Substitutions in a minibinder against a class I SAM-dependent methyltransferase

Target methyltransferase sequence: MSNSINSPTFDKIAAGWYGSRHHTIFKTELDELASRWQGGRLINIGCGHGADFLPFRDIFELFGIDESPEMLKFAAKYKKKYNFIAELKQADMRAIPYPEAYFDNAIAVASLHHIEGREEQLRALREMHRVMKPKAEAFITVWNACQPRFWLRRRDTYIPWRSGAEITQRFYHLFTYGEMEKLVRSAGFIIIKSVPEARYGLPVKHFSRNICLIIKRAD

Starting binder sequence: MEKNEYEVTVPTDEKLKLKQLVRRLRLAVQEQFPEVLKEAHRALVKLARFLKQPGGKELFERIRRADSATVKFKREGGKLVLELTVNEAAS

Predicted structure:
């Protein structure tokens, strides 16, 4: 019953998102990973319209999942526009439609924070763990609760998306570093790196907009 | 009768990066043999992984010093398998 709300919500915003959020904001991070990672199969979990694929398009066999058919429609347009190959499936990240140990790498950029409930968040991370090969790395980002604009917000909140006259409410669970680090460890991951987005310039990391993790399947 | 072999040749140079080699080969397949693009890309990804390993770096340097590289895709057991030929400079 629960996450049908996420698909209809993101279906409504897909076209605006494609236009206004056309390219990844994590180009620096993803370019570094694409250089260091050895190639093979990469899954993009909650891929949206596919902007985060671009750094990986040449030396990876690419796979993407998203719950929103409209987002995937734009992902098909995006991959044609930027001339890369990706297999796209409509799926819930809590039930990833691929076998155990299938992927050499995974990314989940700004997707986990749309899942309500700790057990559901953990279920999603355990599915990511399951489909990754032993010792494989993944990159995951979520929004940081401690950034100044969220100081008065509850951890579970709705954030509006404005597209002309239409306003669509999007569910967010706002994470802290400690919370996110504990959660990925509980799912069986080792943390390689836990840092702000690359363009964050302050010496205290805890006010960053994003929490960015590089994690590794331990076994 | 469907083809069992596909062949593309792309120019190379000493400034070539691995991702550019793969992109040139993928685009050549897309232009000449689009019907096997997914399968060919899968094989090219395996080649790229090998060329990134220490044992493959010497081969990649040979590719960079050459005039061009030719990749032949042969269908074996329902999969495309690739053979690489480095077309060495004449000088």
């Amino acid at each position: 019953m629960s996450n049908s709300i996420n698909s209809p919500t993101f279906d409504k915003i897909a076209a605006g998102w494609y236009g206004s959020r056309h390219h990844t904001i994590f180009k620096t991070e993803l370019d570094e990973l694409a250089s260091r990672w050895q190639g093979g199969r990469l899954i993009n979990i909650g891929c949206g319209h596919g902007a985060d694929f671009l750094p990986f398009r040449d030396i990876f066999e690419l796979f993407g999942i998203d719950e929103s058919p409209e987002m995937l429609k734009f992902a098909a347009k995006y991959k044609k526009k930027y001339n890369f190959i990706a297999e796209l499936k409509q799926a819930d990240m809590r039930a990833i439609p691929y076998p155990e140990a299938y992927f050499d790498n995974a990314i989940a950029v700004a997707s986990l924070h749309h899942i309500e409930g700790r057990e559901e968040q953990l279920r999603a991370l355990r599915e990511m763990h399951r489909v990754m090969k032993p010792k494989a790395e993944a990159f995951i980002t979520v929004w940081n609760a401690c950034q100044p604009r969220f100081w008065l917000r509850r951890r579970d909140t709705y954030i509006p998306w404005r597209s002309g006259a239409e306003i669509t409410q999007r569910f967010y669970h706002l994470f802290t570093y400690g919370e996110m680090e504990k959660l990925v460890r509980s799912a069986g991951f080792i943390i390689i790196k836990s840092v702000p987005e690359a363009r964050y310039g302050l010496p205290v990391k805890h006010f960053s907009r994003n929490i960015c993790l590089i994690i590794k399947r331990a076994d | 009768m469907e083809k069992n072999e596909y062949e593309v040749t792309v120019p190379t140079d000493e400034k070539l990066k691995l991702k550019q080699l793969v992109r040139r080969l993928r685009l050549a397949v897309q232009e000449q043999f689009p019907e096997v693009l997914k399968e060919a890309h899968r094989a090219l990804v395996k080649l790229a992984r090998f060329l990134k390993q220490p044992g493959g770096k010497e081969l990649f340097e040979r590719i960079r010093r050459a005039d061009s590289a030719t990749v032949k895709f042969k269908r074996e057991g329902g999969k495309l398998v690739l053979e690489l030929t480095v077309n060495e400079a004449a000088s």

The site on the target centers on Asp58, Ile59, Phe60 and Glu61. Ala34 through Gly40 lie to one side, near Asp104 and Lys133, and a loop carrying Asn83 and Ile85 lies to the other. The binder's first helix faces Asp58 and Asn83, while its second runs from Ile85 across to Gln38. All structures and binding outcomes here are computer predictions, not measurements. Each design is made from the reference, the best binder so far, and compared with it.

The first design changes leucine 27 to methionine and is predicted to be neutral. Either side chain, on the first helix, only grazes the target's Asn83, so exchanging these similar hydrophobic residues probably matters little. The starting binder remains the reference.

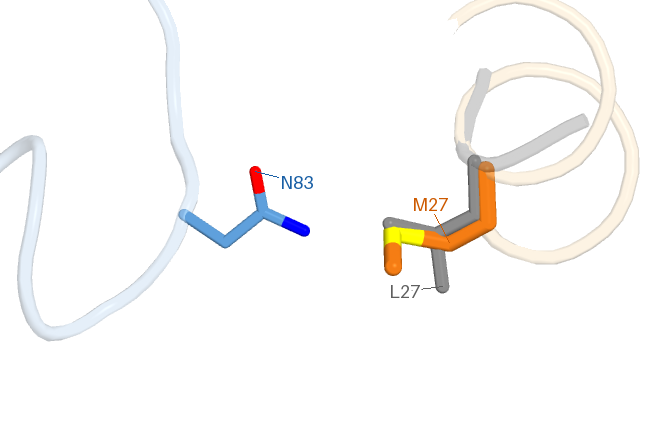
Leucine 27 to methionine beside the target's Asn83, with the old side chain gray, the new one orange and target residues blue. In every panel, a dashed line is a polar contact in that particular model; the text counts only contacts that most of the models share.

Changing lysine 19 to arginine, histidine 41 to threonine and lysine 52 to tyrosine makes the binder far less likely to bind, by the model. The variant has no reliable placement on the target. In the reference, Lys19 rests against the target's Asp58, while His41 and Lys52 hydrogen bond to its backbone, at Phe60 and at Ser35 and Trp37 respectively. A short threonine and a bulky tyrosine may be unable to reproduce those bonds, though no substitution can be singled out. The reference stays.

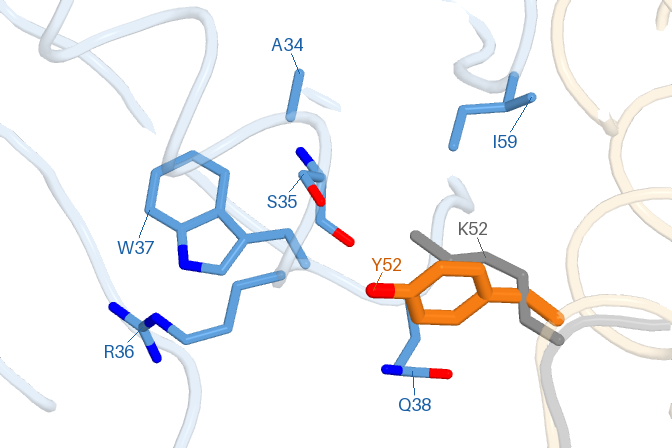
Lysine 52 to tyrosine, laid onto the reference pose, with target residues Ala34 through Gln38 and Ile59.

With alanine 48 to leucine, predicted affinity falls sharply. Both residues contact the target's Ile59 from the second helix, but with leucine the binder's Lys52 loses Ile59 and its hydrogen bond to Ser35, and Lys19 leaves Asp58. The larger side chain probably wedges apart a closely fitting patch. Alanine is retained.

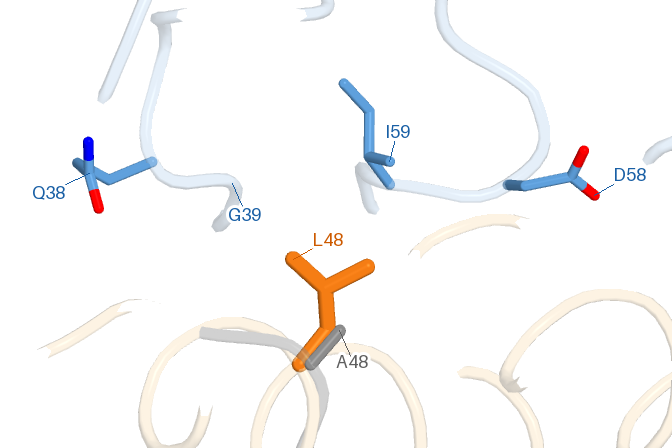
Alanine 48 to leucine among the target's Gln38, Gly39, Asp58 and Ile59.

The next design combines lysine 19 to alanine, valine 22 to isoleucine and glutamine 30 to arginine, and comes out level in the prediction. Ala19 still meets the target's Asp58, Ile22 sits against it more fully than valine did, and Arg30 keeps the hydrogen bond to Asn83 while adding side-chain contact. The binder's Lys52 slips off Ile59. Small gains and losses may cancel, and the charge at position 19 appears dispensable in this combination. The reference is unchanged.

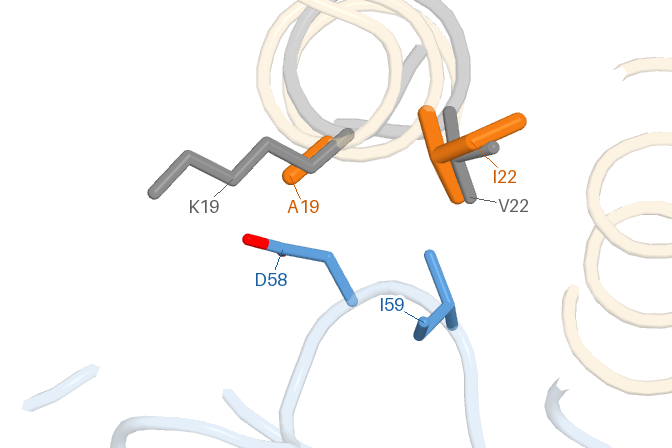
Lysine 19 to alanine and valine 22 to isoleucine, near the target's Asp58 and Ile59.

Arginine 23 to threonine is predicted to be deleterious. The arginine, on the first helix, lies along the target's Asp58 and forms a salt bridge with it, whereas threonine offers only a hydrogen bond. Removing the positive charge should relieve repulsion from the target's Arg57, but that apparently does not repay the lost ion pair. Arginine stays.

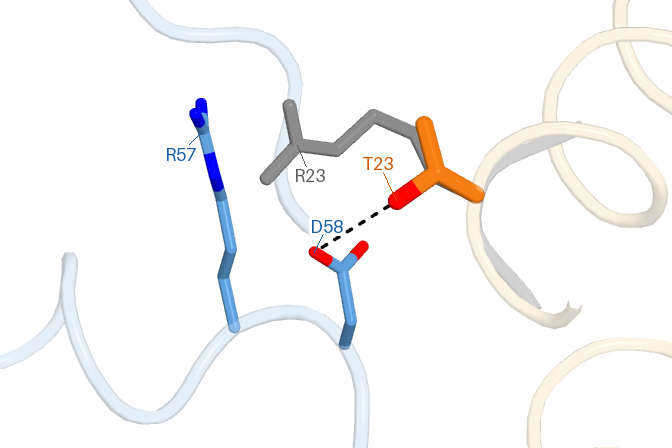
Arginine 23 to threonine, facing the target's Arg57 and Asp58.

A design with arginine 23 to histidine, glutamine 30 to threonine and arginine 49 to tyrosine is predicted to bind more weakly. His23 hydrogen bonds to the target's Asp58 without the salt bridge, Thr30 no longer reaches Asn83, and Tyr49 leans on Gln38 instead of pairing with Asp104. The binder's Gln53 gains a hydrogen bond to Gln38, but the lost charge pairs plausibly outweigh it. None of these is kept.

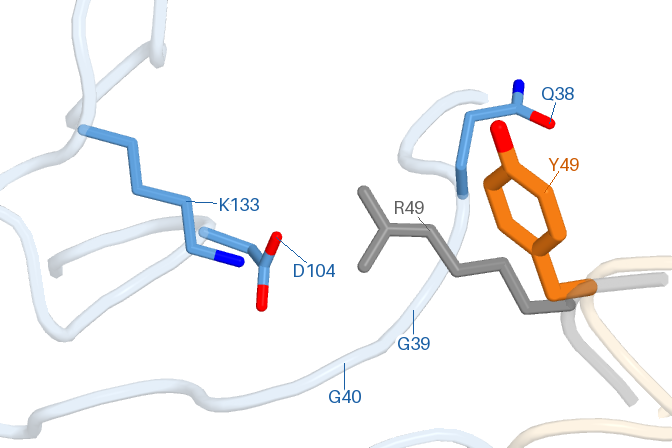
Arginine 49 to tyrosine, with the target's Gln38, Gly39, Gly40, Asp104 and Lys133.

Valine 22 to lysine, leucine 37 to tyrosine and lysine 38 to methionine together come out far behind in the prediction. The model finds no dependable binding arrangement. In the reference, Val22 lies at the edge of the target's Asp58 and Ile59, and Leu37 and Lys38 cover Ile85. A long charged residue at 22 or an aromatic ring at 37 might fit poorly, but the cause is unresolved and the design is dropped.

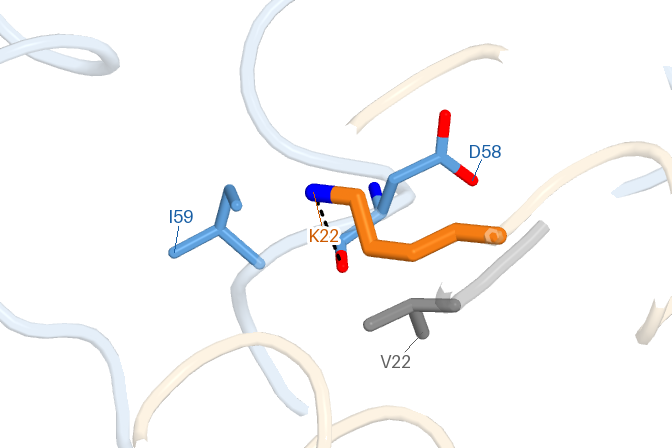
Valine 22 to lysine near the target's Asp58 and Ile59.

Predicted affinity drops steeply with arginine 23 to leucine, leucine 27 to histidine and arginine 49 to lysine. Again the binder has no well-defined position. Leucine cannot form a salt bridge with the target's Asp58, and lysine, though still positive, may reach Asp104 less well than arginine. What histidine does near Asn83 is unknown. The reference stands.

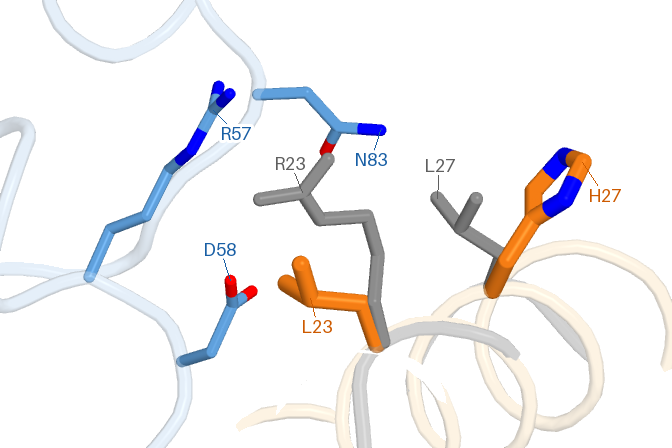
Arginine 23 to leucine and leucine 27 to histidine, laid onto the reference pose, with the target's Arg57, Asp58 and Asn83.

The design carrying leucine 21 to phenylalanine, phenylalanine 33 to tyrosine and lysine 38 to valine is predicted to bind more tightly. Position 21, in the first helix, and position 33, in a loop, make no lasting target contact before or after, and Val38 has less contact with the target's Ile85 than lysine had. The contacts do not explain the gain, which might arise within the binder's own fold. This design becomes the reference.

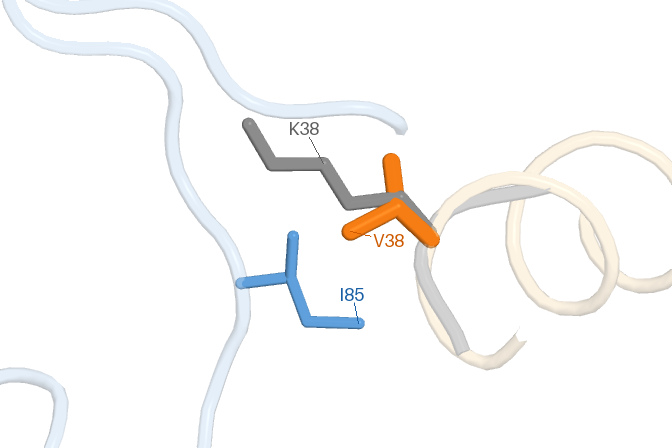
Lysine 38 to valine beside the target's Ile85.

Valine 38 to phenylalanine comes out behind in the prediction. The ring makes fuller contact with the target's Ile85 than valine does, so added hydrophobic contact is not enough here. A rigid, bulky group may sit awkwardly at this point on the second helix. Valine is kept.

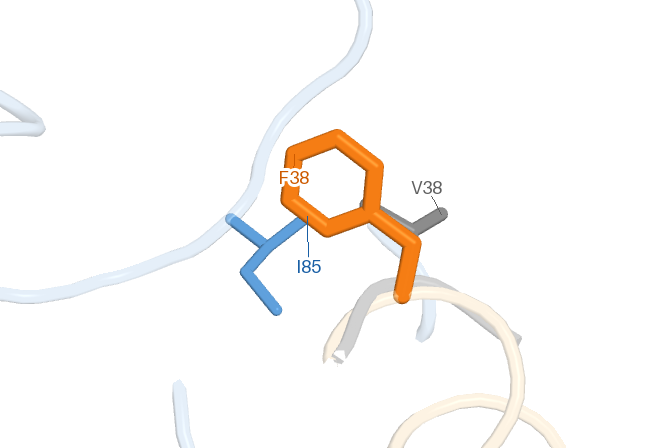
Valine 38 to phenylalanine beside the target's Ile85.

With leucine 27 to tyrosine, glutamine 30 to arginine and leucine 37 to methionine, predicted affinity falls. Tyr27 now presses against the target's Asn83, Arg30 preserves the hydrogen bond there, and Met37 still covers Ile85. Farther off, the binder's Val45 gains Glu61 and Lys52 loses Ile59. That loss also occurs in the neutral design containing Arg30, so the contacts give no clear explanation. The reference holds.

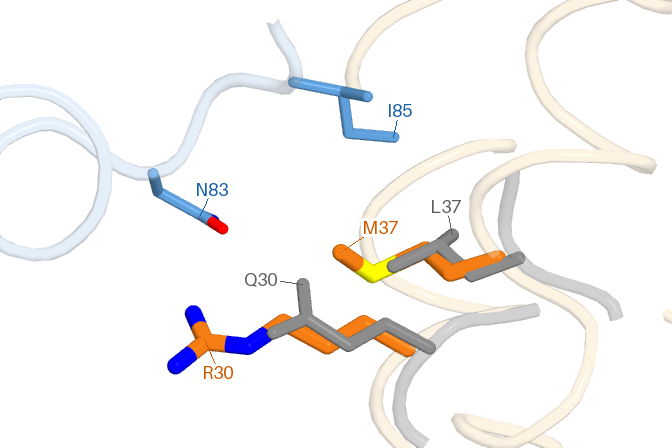
Glutamine 30 to arginine and leucine 37 to methionine, with the target's Asn83 and Ile85.

Arginine 42 to tyrosine makes binding less likely, by the model. Tyrosine still lies against the target's Glu61 but cannot form arginine's salt bridge. The binder's Val38 and Val45 gain contact with Ile85 and Glu61 respectively, without making up the difference. This acidic spot seems to call for a positive partner, and arginine remains.

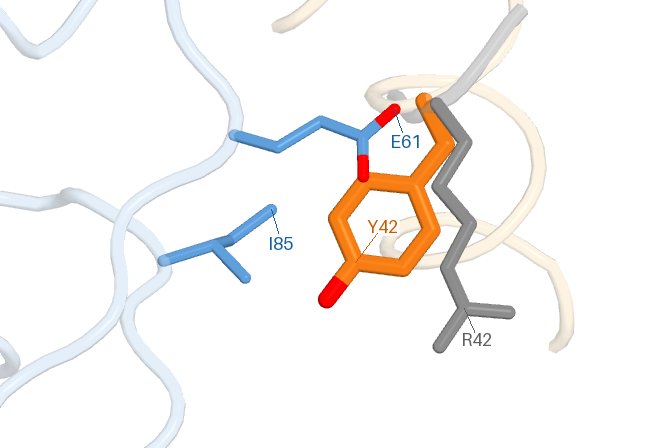
Arginine 42 to tyrosine, with the target's Glu61 and Ile85.

Lysine 19 to proline is predicted to be beneficial. Lysine contacts the target's Asp58, while proline meets both Asp58 and Ile59, and the binder's Val22 also settles against Asp58. Proline often disrupts helices, but here its compact ring and constrained backbone may seat the first helix more closely. The substitution passes into the reference.

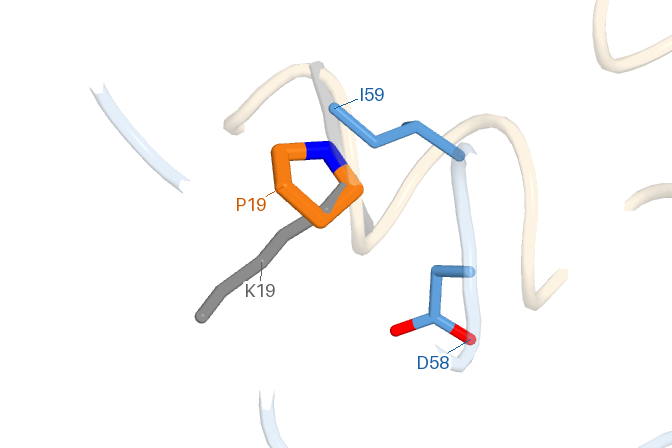
Lysine 19 to proline, near the target's Asp58 and Ile59.

Proline 54 to glutamate, glutamate 76 to lysine and alanine 89 to lysine together come out ahead in the prediction. These positions lie in the third helix, the second strand and a loop, and none holds a contact with the target before or after. Effects on the fold or overall charge are possible, but the contacts cannot account for the result. All three are carried forward.

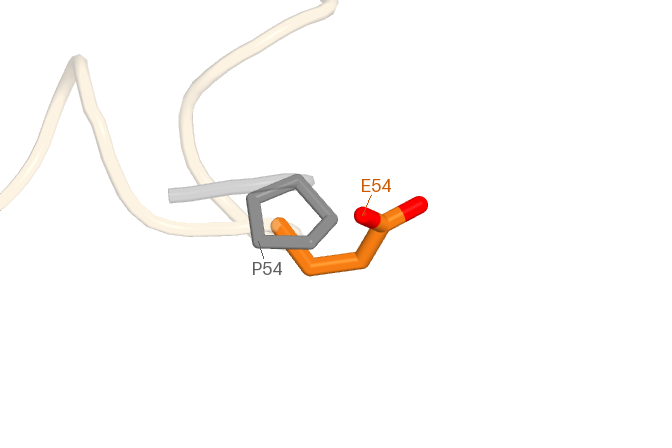
Proline 54 to glutamate, with no target residue close enough to be drawn.

A design with proline 19 to lysine, leucine 37 to methionine and alanine 48 to leucine is predicted to bind much more weakly. Met37 and Leu48 keep their contacts with the target's Ile85 and Ile59, but Lys19 only brushes Pro55 and Ile59. The binder's Val22 loses Asp58 and Ile59, Lys52 loses Ile59, and Arg26 approaches the target's like-charged Arg57. This agrees with the earlier single substitutions at 19 and 48, and the reference is retained.

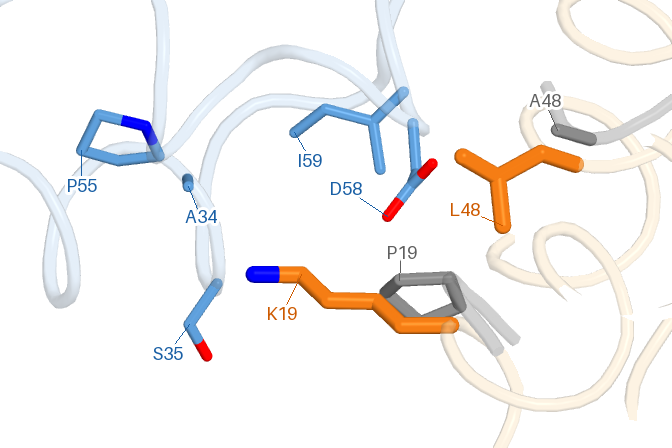
Proline 19 to lysine and alanine 48 to leucine, with the target's Ala34, Ser35, Pro55, Asp58 and Ile59.

Proline 19 to isoleucine, valine 45 to isoleucine and arginine 49 to methionine lower predicted affinity by a wide margin. Ile19 contacts the target's Asp58 and Ile59, Ile45 trades Gly40 for Glu61, and Met49 lies over Gly39 and Gly40 with no salt bridge to Asp104. The binder's His41 moves its backbone hydrogen bond from Phe60 to Asp58, and Ala48 and Lys52 both lose Ile59. Extra bulk and a lost charge may together displace the second helix. The design is set aside.

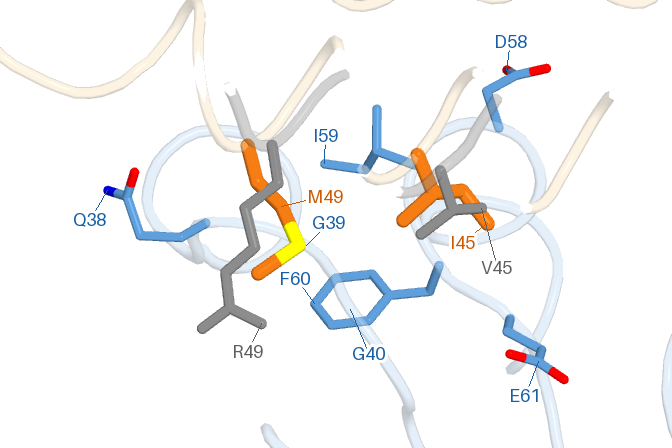
Valine 45 to isoleucine and arginine 49 to methionine, over target residues Gln38 through Gly40 and Asp58 through Glu61.

The best design overall carries Pro19, Phe21, Tyr33, Val38, Glu54, Lys76 and Lys89. It comes out far ahead of the starting binder in the prediction, with a confidently modelled interface.

Final binder sequence: MEKNEYEVTVPTDEKLKLPQFVRRLRLAVQEQYPEVLVEAHRALVKLARFLKQEGGKELFERIRRADSATVKFKRKGGKLVLELTVNEKAS

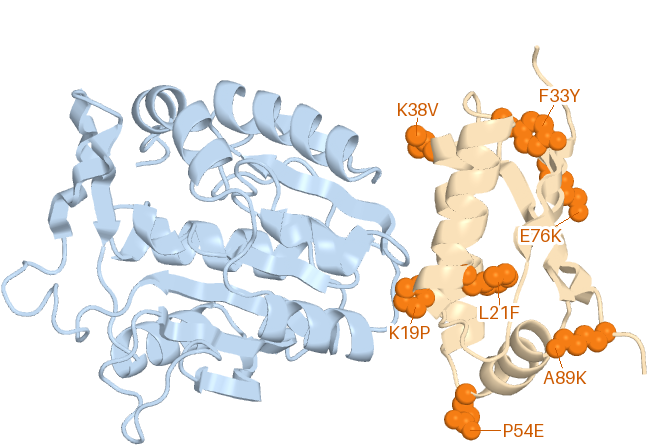
The whole final complex, with the target pale blue, the binder pale orange and side chains that differ from the start as orange spheres.

For this target, the predictions favor positive side chains opposite its acidic residues: Arg23 and Arg26 at Asp58, Arg42 at Glu61, and Arg49 at Asp104. They favor compact residues around the target's Ile59 and Asp58, namely Pro19, Val22, Val45 and Ala48. The binder's His41 and Lys52 supply hydrogen bonds to the target backbone, Gln30 reaches Asn83, and Leu37 covers Ile85. Support is most direct at positions 19, 23, 38, 42 and 48, where single substitutions change the predicted outcome, and positions away from the interface can also matter. The predictions argue against trading salt bridges for neutral contacts, enlarging Ala48, or placing a phenylalanine at 38.